Mutating a minibinder against a GNAT acetyltransferase domain

The target was an acetyltransferase (GNAT) domain-containing protein from Prolixibacteraceae.

Target sequence: MNSKIIKLRKYKTFLLYLYSIFITMNISFRTINPDDLPFLIKLYRSTREEELSLTAMSEEEKQRFIEFQFNAQHAHYTNAYKDAEFNLVLINNKPAGRLYVWRTESQIRIMDIALLPEHRGKGTGTKLLQALINESKETEKKLNIHVEYYNPALRLYQRLGFKKTDDTGVYYFMERMPDQ

Starting binder sequence: MLSKKQKKAVKEVIEKYKKKKRDELAEIVERIVEYADQKSKKTIVRLLSLVGDGVNPDGISFYI

Co-folded model of the target and the binder:
Amino acid sequence: MNSKIIKLRKYKTFLLYLYSIFITMNISFRTINPDDLPFLIKLYRSTREEELSLTAMSEEEKQRFIEFQFNAQHAHYTNAYKDAEFNLVLINNKPAGRLYVWRTESQIRIMDIALLPEHRGKGTGTKLLQALINESKETEKKLNIHVEYYNPALRLYQRLGFKKTDDTGVYYFMERMPDQ
Amino acid sequence: MLSKKQKKAVKEVIEKYKKKKRDELAEIVERIVEYADQKSKKTIVRLLSLVGDGVNPDGISFYI
């Protein structure tokens, strides 16, 4: 019996299927580099625009604060998660988002997933998450994320089988088991 | 009204900015927190997540 070979063939066929879905949607990935920092700052600001609007800061103060926040976040990611995969998400070969994933022997941690506003609400994020869910199943690793309390994607994560397992007062920690 | 967890998070944020000798940014964070404390629970949490990105980003935004 060659059950290991059969499982490897199924995994390889599955990877080719996911690849074809991403090609059909013109979605691709590449590792970030220092030249991407202006794009990444723009992307980060786009995820915080609503919160910034609740402050009394000038546009100059907002941009300075955002750049400081991004630089601190970026330093934390790259120092604390050195083995992580830091990808840009490209749509039609142009920077459209980021997908940062940290993998250990037992878990796949979604560190950050974000798209520019013009790319949101079109199913791209769901397809990115489904690919990670399928990797979780194939590798038998749990999949986990932190989600802000009032993040509009919270219901999407719950529909995809993520469950709240901890609460930081600002974020939920959510997990999805590989055999769900 | 800030919860106990939120008060602890705020103190950690302000202390880290002061340790970095970023007094003007610490002052901005203090203003954001004072504003947030006067608002709804939803507004408090959203503004705290904004200021938390600079010192404890493990709870990251997911916008898709």

All structures here were computed, and the binding outcomes drawn from them are predictions, not measurements.

The first candidate, p.Phe62Ser, was predicted to leave the binder about as able to bind as before. In the binder's C-terminal loop, Phe62 had rested against target residues including Ile110, Ile113 and Ile145. Serine gave up that packing, kept a backbone hydrogen bond to target Asn151 and added a hydrogen bond to target Tyr157, perhaps an even trade. The starting design remained the running best.

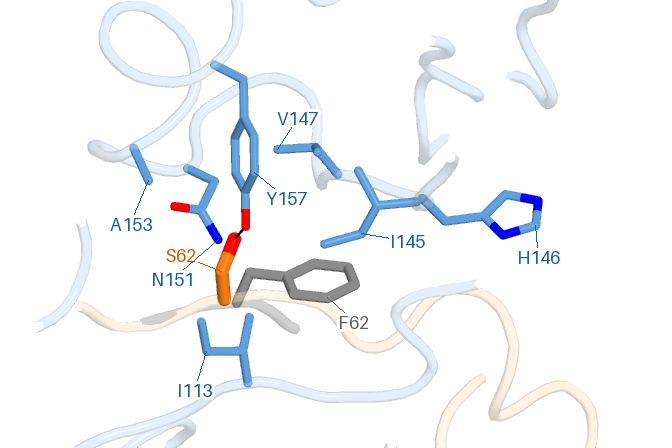
The p.Phe62Ser site, with the old side chain gray, the new one orange and target residues, including Ile113, Asn151 and Tyr157, blue. In every panel, a dashed line is a polar contact in that particular model; some don't hold up in repeat predictions, and the text doesn't count them.

Calculations indicated that p.Leu50Gln/p.Pro57Thr strongly disfavored complex formation. Leu50, in binder helix 3, had nestled among target Arg48, Glu51, Leu52 and Phe65, while the binder's loop residue Pro57 met target His76. The candidate could not be placed reliably on the target, so lost hydrophobic packing was only a possible cause. Neither mutation was kept.

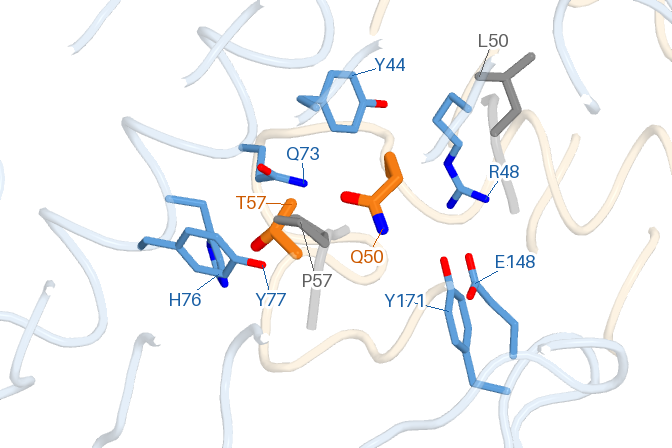
The p.Leu50Gln/p.Pro57Thr variant laid onto the earlier pose, near target Arg48, His76 and Tyr77.

Predicted affinity following p.Tyr63Arg increased relative to the running best. The loop tyrosine had touched target Thr47 and formed backbone hydrogen bonds with target Ile113 and Leu115. Arginine kept the Thr47 contact but lacked those bonds and sat near the like charge of target Arg48. Although binder Ile64 gained contact with target Ala153, the contacts did not readily explain the improvement. The mutation was carried forward.

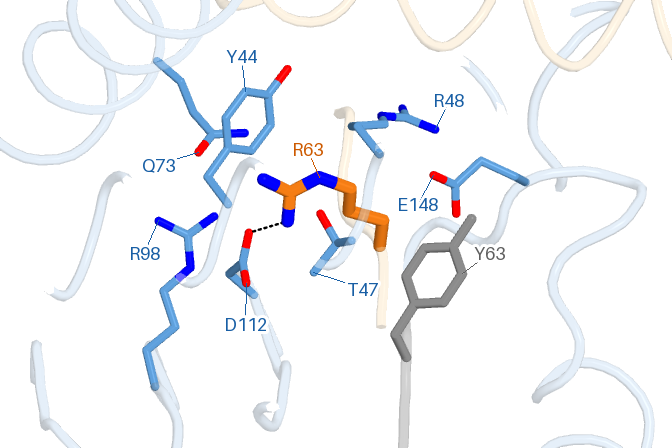
The p.Tyr63Arg site, with the old binder laid onto the new pose, near target Thr47, Arg48 and Glu148.

The p.Ile60Asn/p.Phe62Asn candidate was expected to bind better, and became the running best. Binder Ile60 had only grazed target His146, whereas Asn60 hydrogen-bonded to the target backbone at Ile110, Met111 and Ile113. Binder Asn62 exchanged packing against target Ile110 and Asp112 for hydrogen bonds with Ile113, His146, Asn151 and Tyr157. Amides both donate and accept hydrogen bonds, which may have suited this accessible stretch of target backbone, but neither mutation was tested alone.

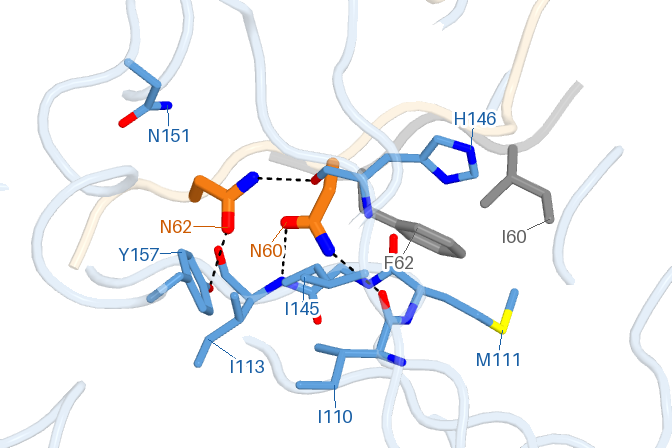
The p.Ile60Asn/p.Phe62Asn sites, with the old binder laid onto the new pose, near target Ile110, Ile113, His146 and Tyr157.

In the calculations, p.Tyr17Trp/p.Ile28Tyr/p.Asp53Gly favored complex formation. In binder helix 2, Ile28 had contacted only target Phe65, and the larger tyrosine also reached Met57, Glu61, Arg64 and Phe68. In helix 1, Trp17 met target Ala72 in place of Phe68 and Gln69. In the binder loop, Gly53 gave up contacts with target Tyr44 and a salt bridge to Arg48, gaining a backbone hydrogen bond to Gln69. Broader aromatic packing may have helped, though the effects could not be separated. All three mutations were kept.

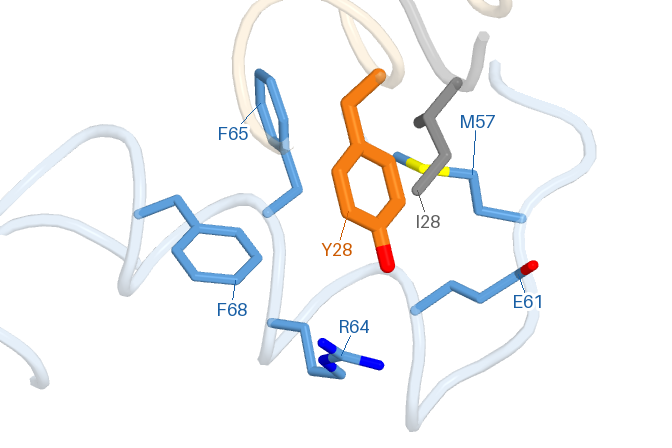
The p.Ile28Tyr site with target Met57, Glu61, Arg64, Phe65 and Phe68.

Computed affinity was roughly maintained after p.Asp58Asn. The loop aspartate had formed a salt bridge with target Arg109 and a hydrogen bond with target His146, while asparagine made only glancing contacts. Those polar interactions apparently added little net benefit, and the running best stood.

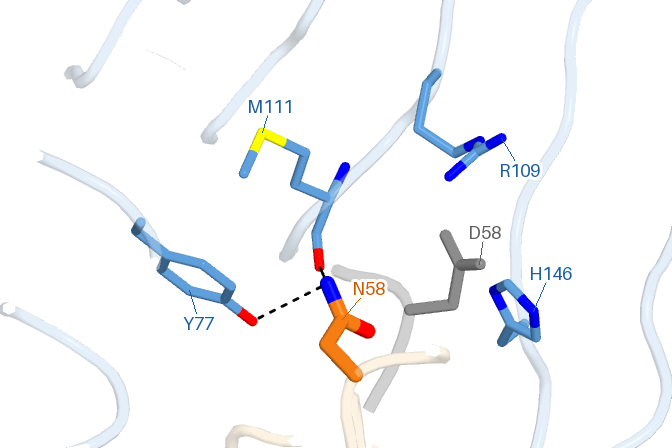
The p.Asp58Asn site with target Tyr77, Arg109, Met111 and His146.

The p.Asn62Ser candidate was predicted to bind about as well as the running best, and was not adopted. Serine lost a hydrogen bond to the backbone of target His146 but preserved those with target Ile113 and Tyr157. Serine had now matched both phenylalanine and asparagine, suggesting a tolerant position.

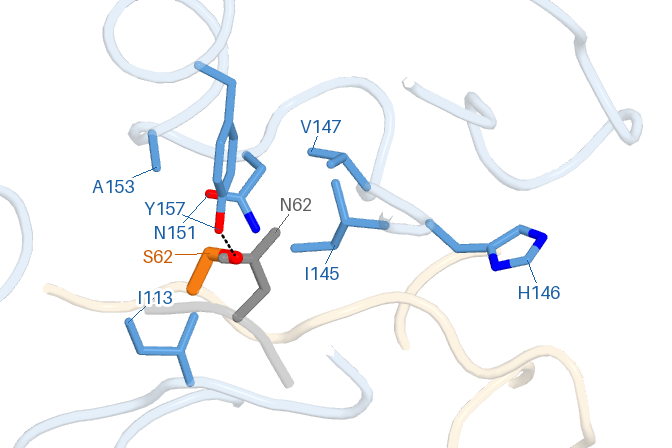
The p.Asn62Ser site with target Ile113, His146, Asn151 and Tyr157.

Modelling indicated that p.Lys42Glu/p.Ser49Ala/p.Gly59Tyr disfavored complex formation. In binder helix 3, positions 42 and 49 still touched target Tyr150 and Glu148, respectively. The new loop tyrosine leaned on target Tyr171, which glycine had only brushed, and binder Asn62 lost its backbone pairing with target Ile113. A disturbed loop was one possible cause, as was the charge reversal. The set was dropped.

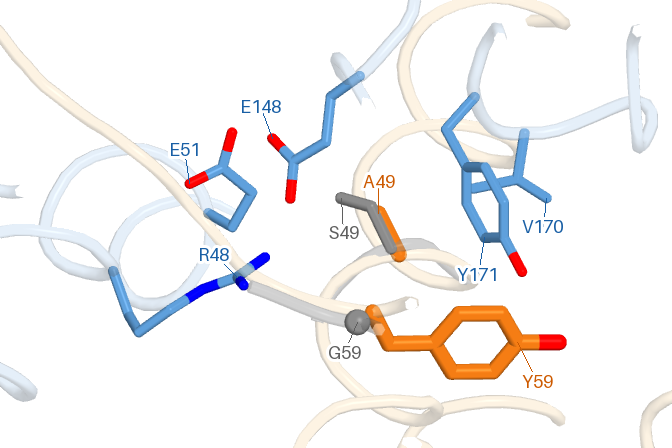
The p.Ser49Ala/p.Gly59Tyr sites with target Arg48, Glu148 and Tyr171.

With the running best as reference, predicted affinity increased following p.Leu25Gln/p.Asp37Glu, both in binder helix 2. Leu25 had lain against target Phe65, Phe68 and Gln69. Glutamine retained both phenylalanine contacts and added a hydrogen bond to the backbone of Phe65. Binder position 37 had no stable target contact before or after, making glutamine the likelier contributor, though this was not isolated. Both mutations were carried forward.

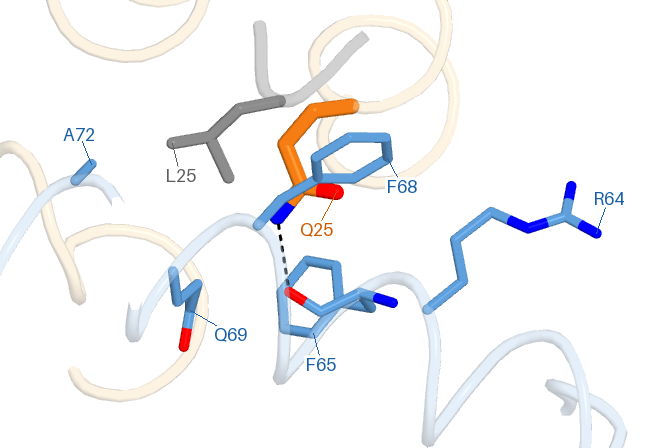
The p.Leu25Gln site with target Phe65, Phe68 and Gln69.

On its own, p.Gly59Tyr was predicted to leave the binder far less able to bind. Where glycine had made only faint contacts, tyrosine pressed against target Val170 and Tyr171, and its backbone hydrogen-bonded to target Arg48. However, binder Trp17, Glu24 and Gln25 each lost an interaction. The loop may have needed glycine's small size or flexibility for the helices to sit well, and glycine was retained.

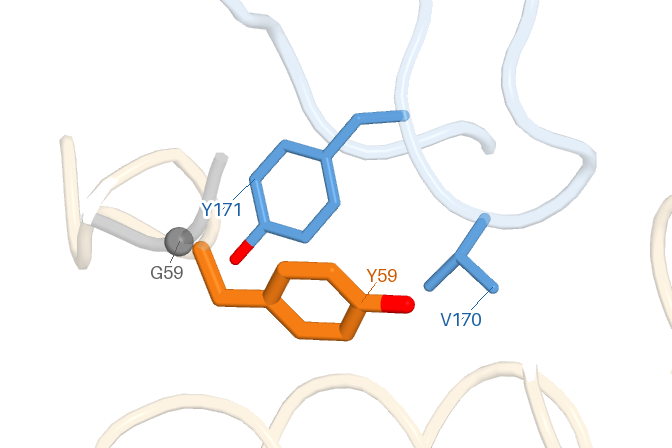
The p.Gly59Tyr site with target Val170 and Tyr171.

Calculations showed p.Val29Pro/p.Val45Leu strongly disfavoring the complex. Binder Val45, in helix 3, had fitted against target Tyr149, Tyr150 and Val170, a surface that leucine only skimmed. Binder Pro29 made closer contact with target Phe65 than valine had, but proline lacks a backbone amide hydrogen and could have distorted helix 2. Either change might have been responsible, and both were discarded.

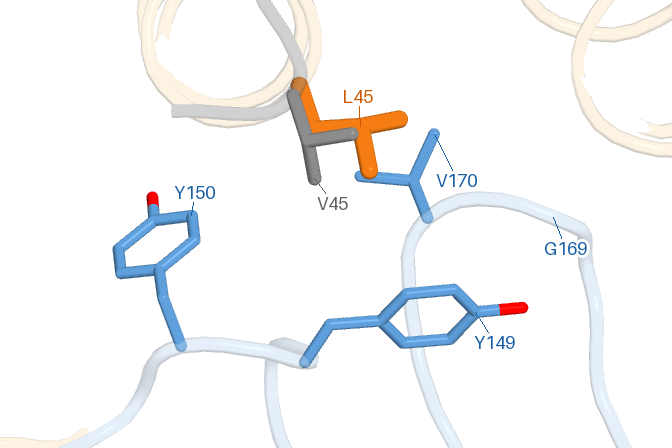
The p.Val45Leu site with target Tyr149, Tyr150, Gly169 and Val170.

Modelled affinity fell sharply following p.Lys5Gly/p.Leu47Met. Binder Lys5 had scarcely reached target Thr168, and glycine made no lasting contact. In helix 3, Met47 kept leucine's contact with target Leu54 and added Glu51, while binder Arg46 lost its hold on Leu54. These small shifts did not explain so large a fall, though glycine may have destabilized helix 1. The running best was unchanged.

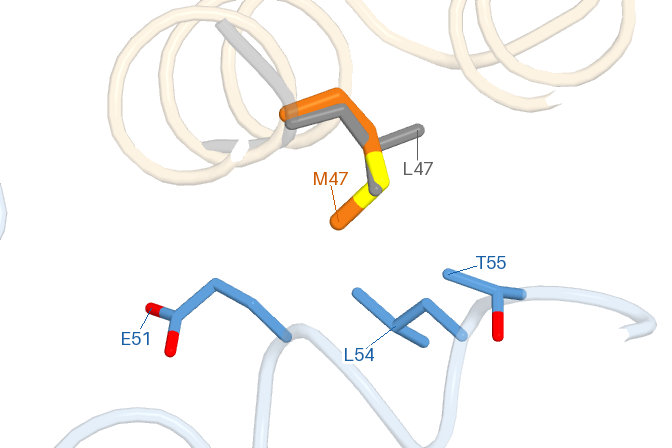
The p.Leu47Met site with target Glu51, Leu54 and Thr55.

The p.Arg22Leu/p.Leu50Tyr candidate was expected to be much less able to bind, and was set aside. Binder Arg22, in the loop after helix 1, had touched target Phe68, and binder Leu50 had occupied its site beside target Leu52 and Phe65. No dependable binding arrangement emerged, so a poor fit for tyrosine remained conjecture.

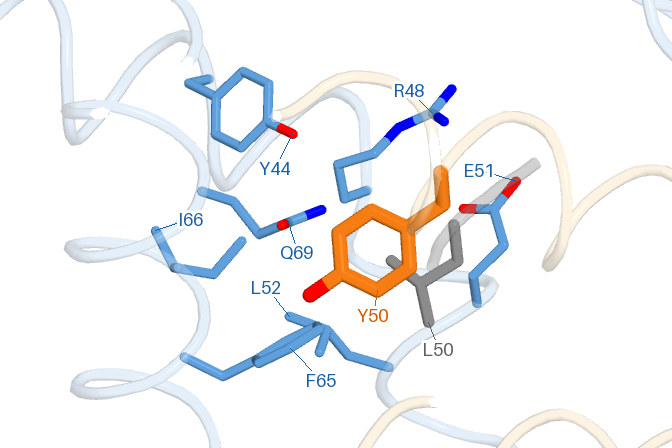
The p.Leu50Tyr site with target Arg48, Glu51, Leu52 and Phe65.

By calculation, p.Arg46Leu/p.Leu50Trp/p.Arg63Met heavily disfavored complex formation. Tryptophan preserved the contacts of binder Leu50 and added others with target Gln69. Leu46, however, lost the salt bridges from helix 3 to target Glu50 and Glu51. Binder Arg63 had by now acquired salt bridges to target Glu51 and Glu148, which methionine could not make. Losing positive charge beside this acidic patch plausibly hurt, though tryptophan's bulk could also have contributed. None of the mutations was kept.

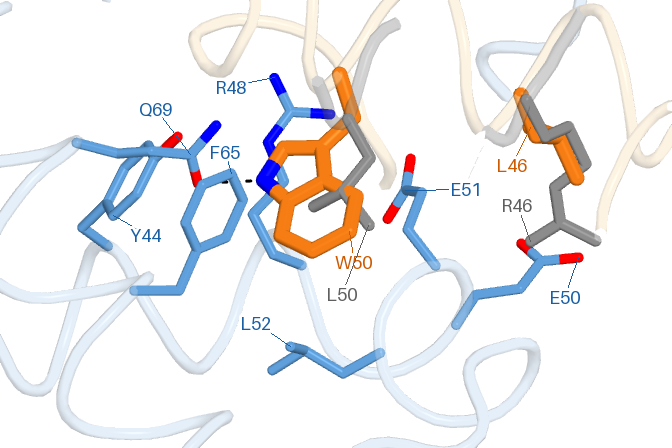
The p.Arg46Leu/p.Leu50Trp sites with target Glu50, Glu51, Phe65 and Gln69.

Predicted affinity after p.Gly54Ala/p.Ser61Ala decreased greatly against the running best. In the binder loop, Ser61 had hydrogen-bonded to target Arg98 and Asp112. Alanine lost those bonds, lying against target Thr47 and Arg48 with a backbone bond to Asn151. Binder Ala54 engaged target Gln69 and Gln73 more closely than glycine had, but neighboring Gly53 lost its bond to Gln69. The missing hydroxyl or a reshaped loop could have explained the result, and the pair was rejected.

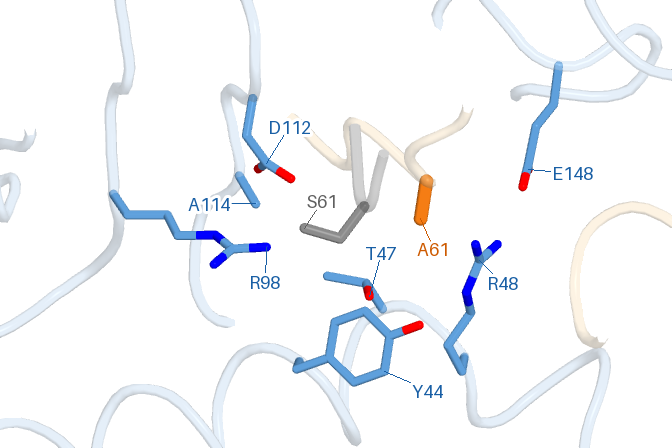
The p.Ser61Ala site with target Thr47, Arg48, Arg98 and Asp112.

The best design overall carried p.Tyr17Trp/p.Leu25Gln/p.Ile28Tyr/p.Asp37Glu/p.Asp53Gly/p.Ile60Asn/p.Phe62Asn/p.Tyr63Arg. It was predicted to bind far better than the starting design, through a confidently modelled interface.

Final binder sequence: MLSKKQKKAVKEVIEKWKKKKRDEQAEYVERIVEYAEQKSKKTIVRLLSLVGGGVNPDGNSNRI

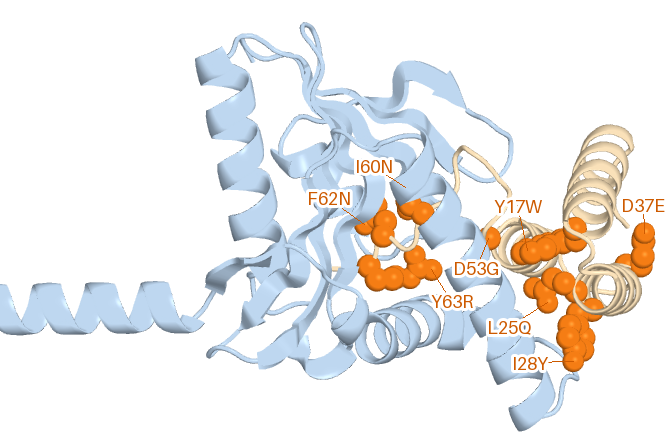
The whole final complex, with the target pale blue, the binder pale orange and side chains that differ from the start as orange spheres.

Along the helices, the predictions favored covering the target surface around Phe65 and Phe68 with binder Trp17, Gln25 and Tyr28, combining aromatic packing with an amide that reached the target backbone. Binder Glu24 and Arg31 flanked these with salt bridges to target Arg64 and Glu61. In helix 3, the favored design kept compact Val45 against target Tyr149 and Tyr150, positive Arg46 beside target Glu50 and Glu51, and aliphatic Leu50 against target Leu52 and Phe65.

In the binder's C-terminal loop, the predictions favored glycine at 59, hydrogen-bonding side chains at 60 and 61, and arginine at 63, with Ile64 resting among hydrophobic target residues. Positions 58 and 62 tolerated the changes tried. The clearest thing to avoid was tyrosine at 59. Candidates that replaced Leu50, removed the arginines facing the acidic patch, put alanine at 54 and 61, or introduced proline or glycine into a helix were also predicted to bind far worse. Like most of the favored changes, these were tested only in combination, so their individual effects remained uncertain.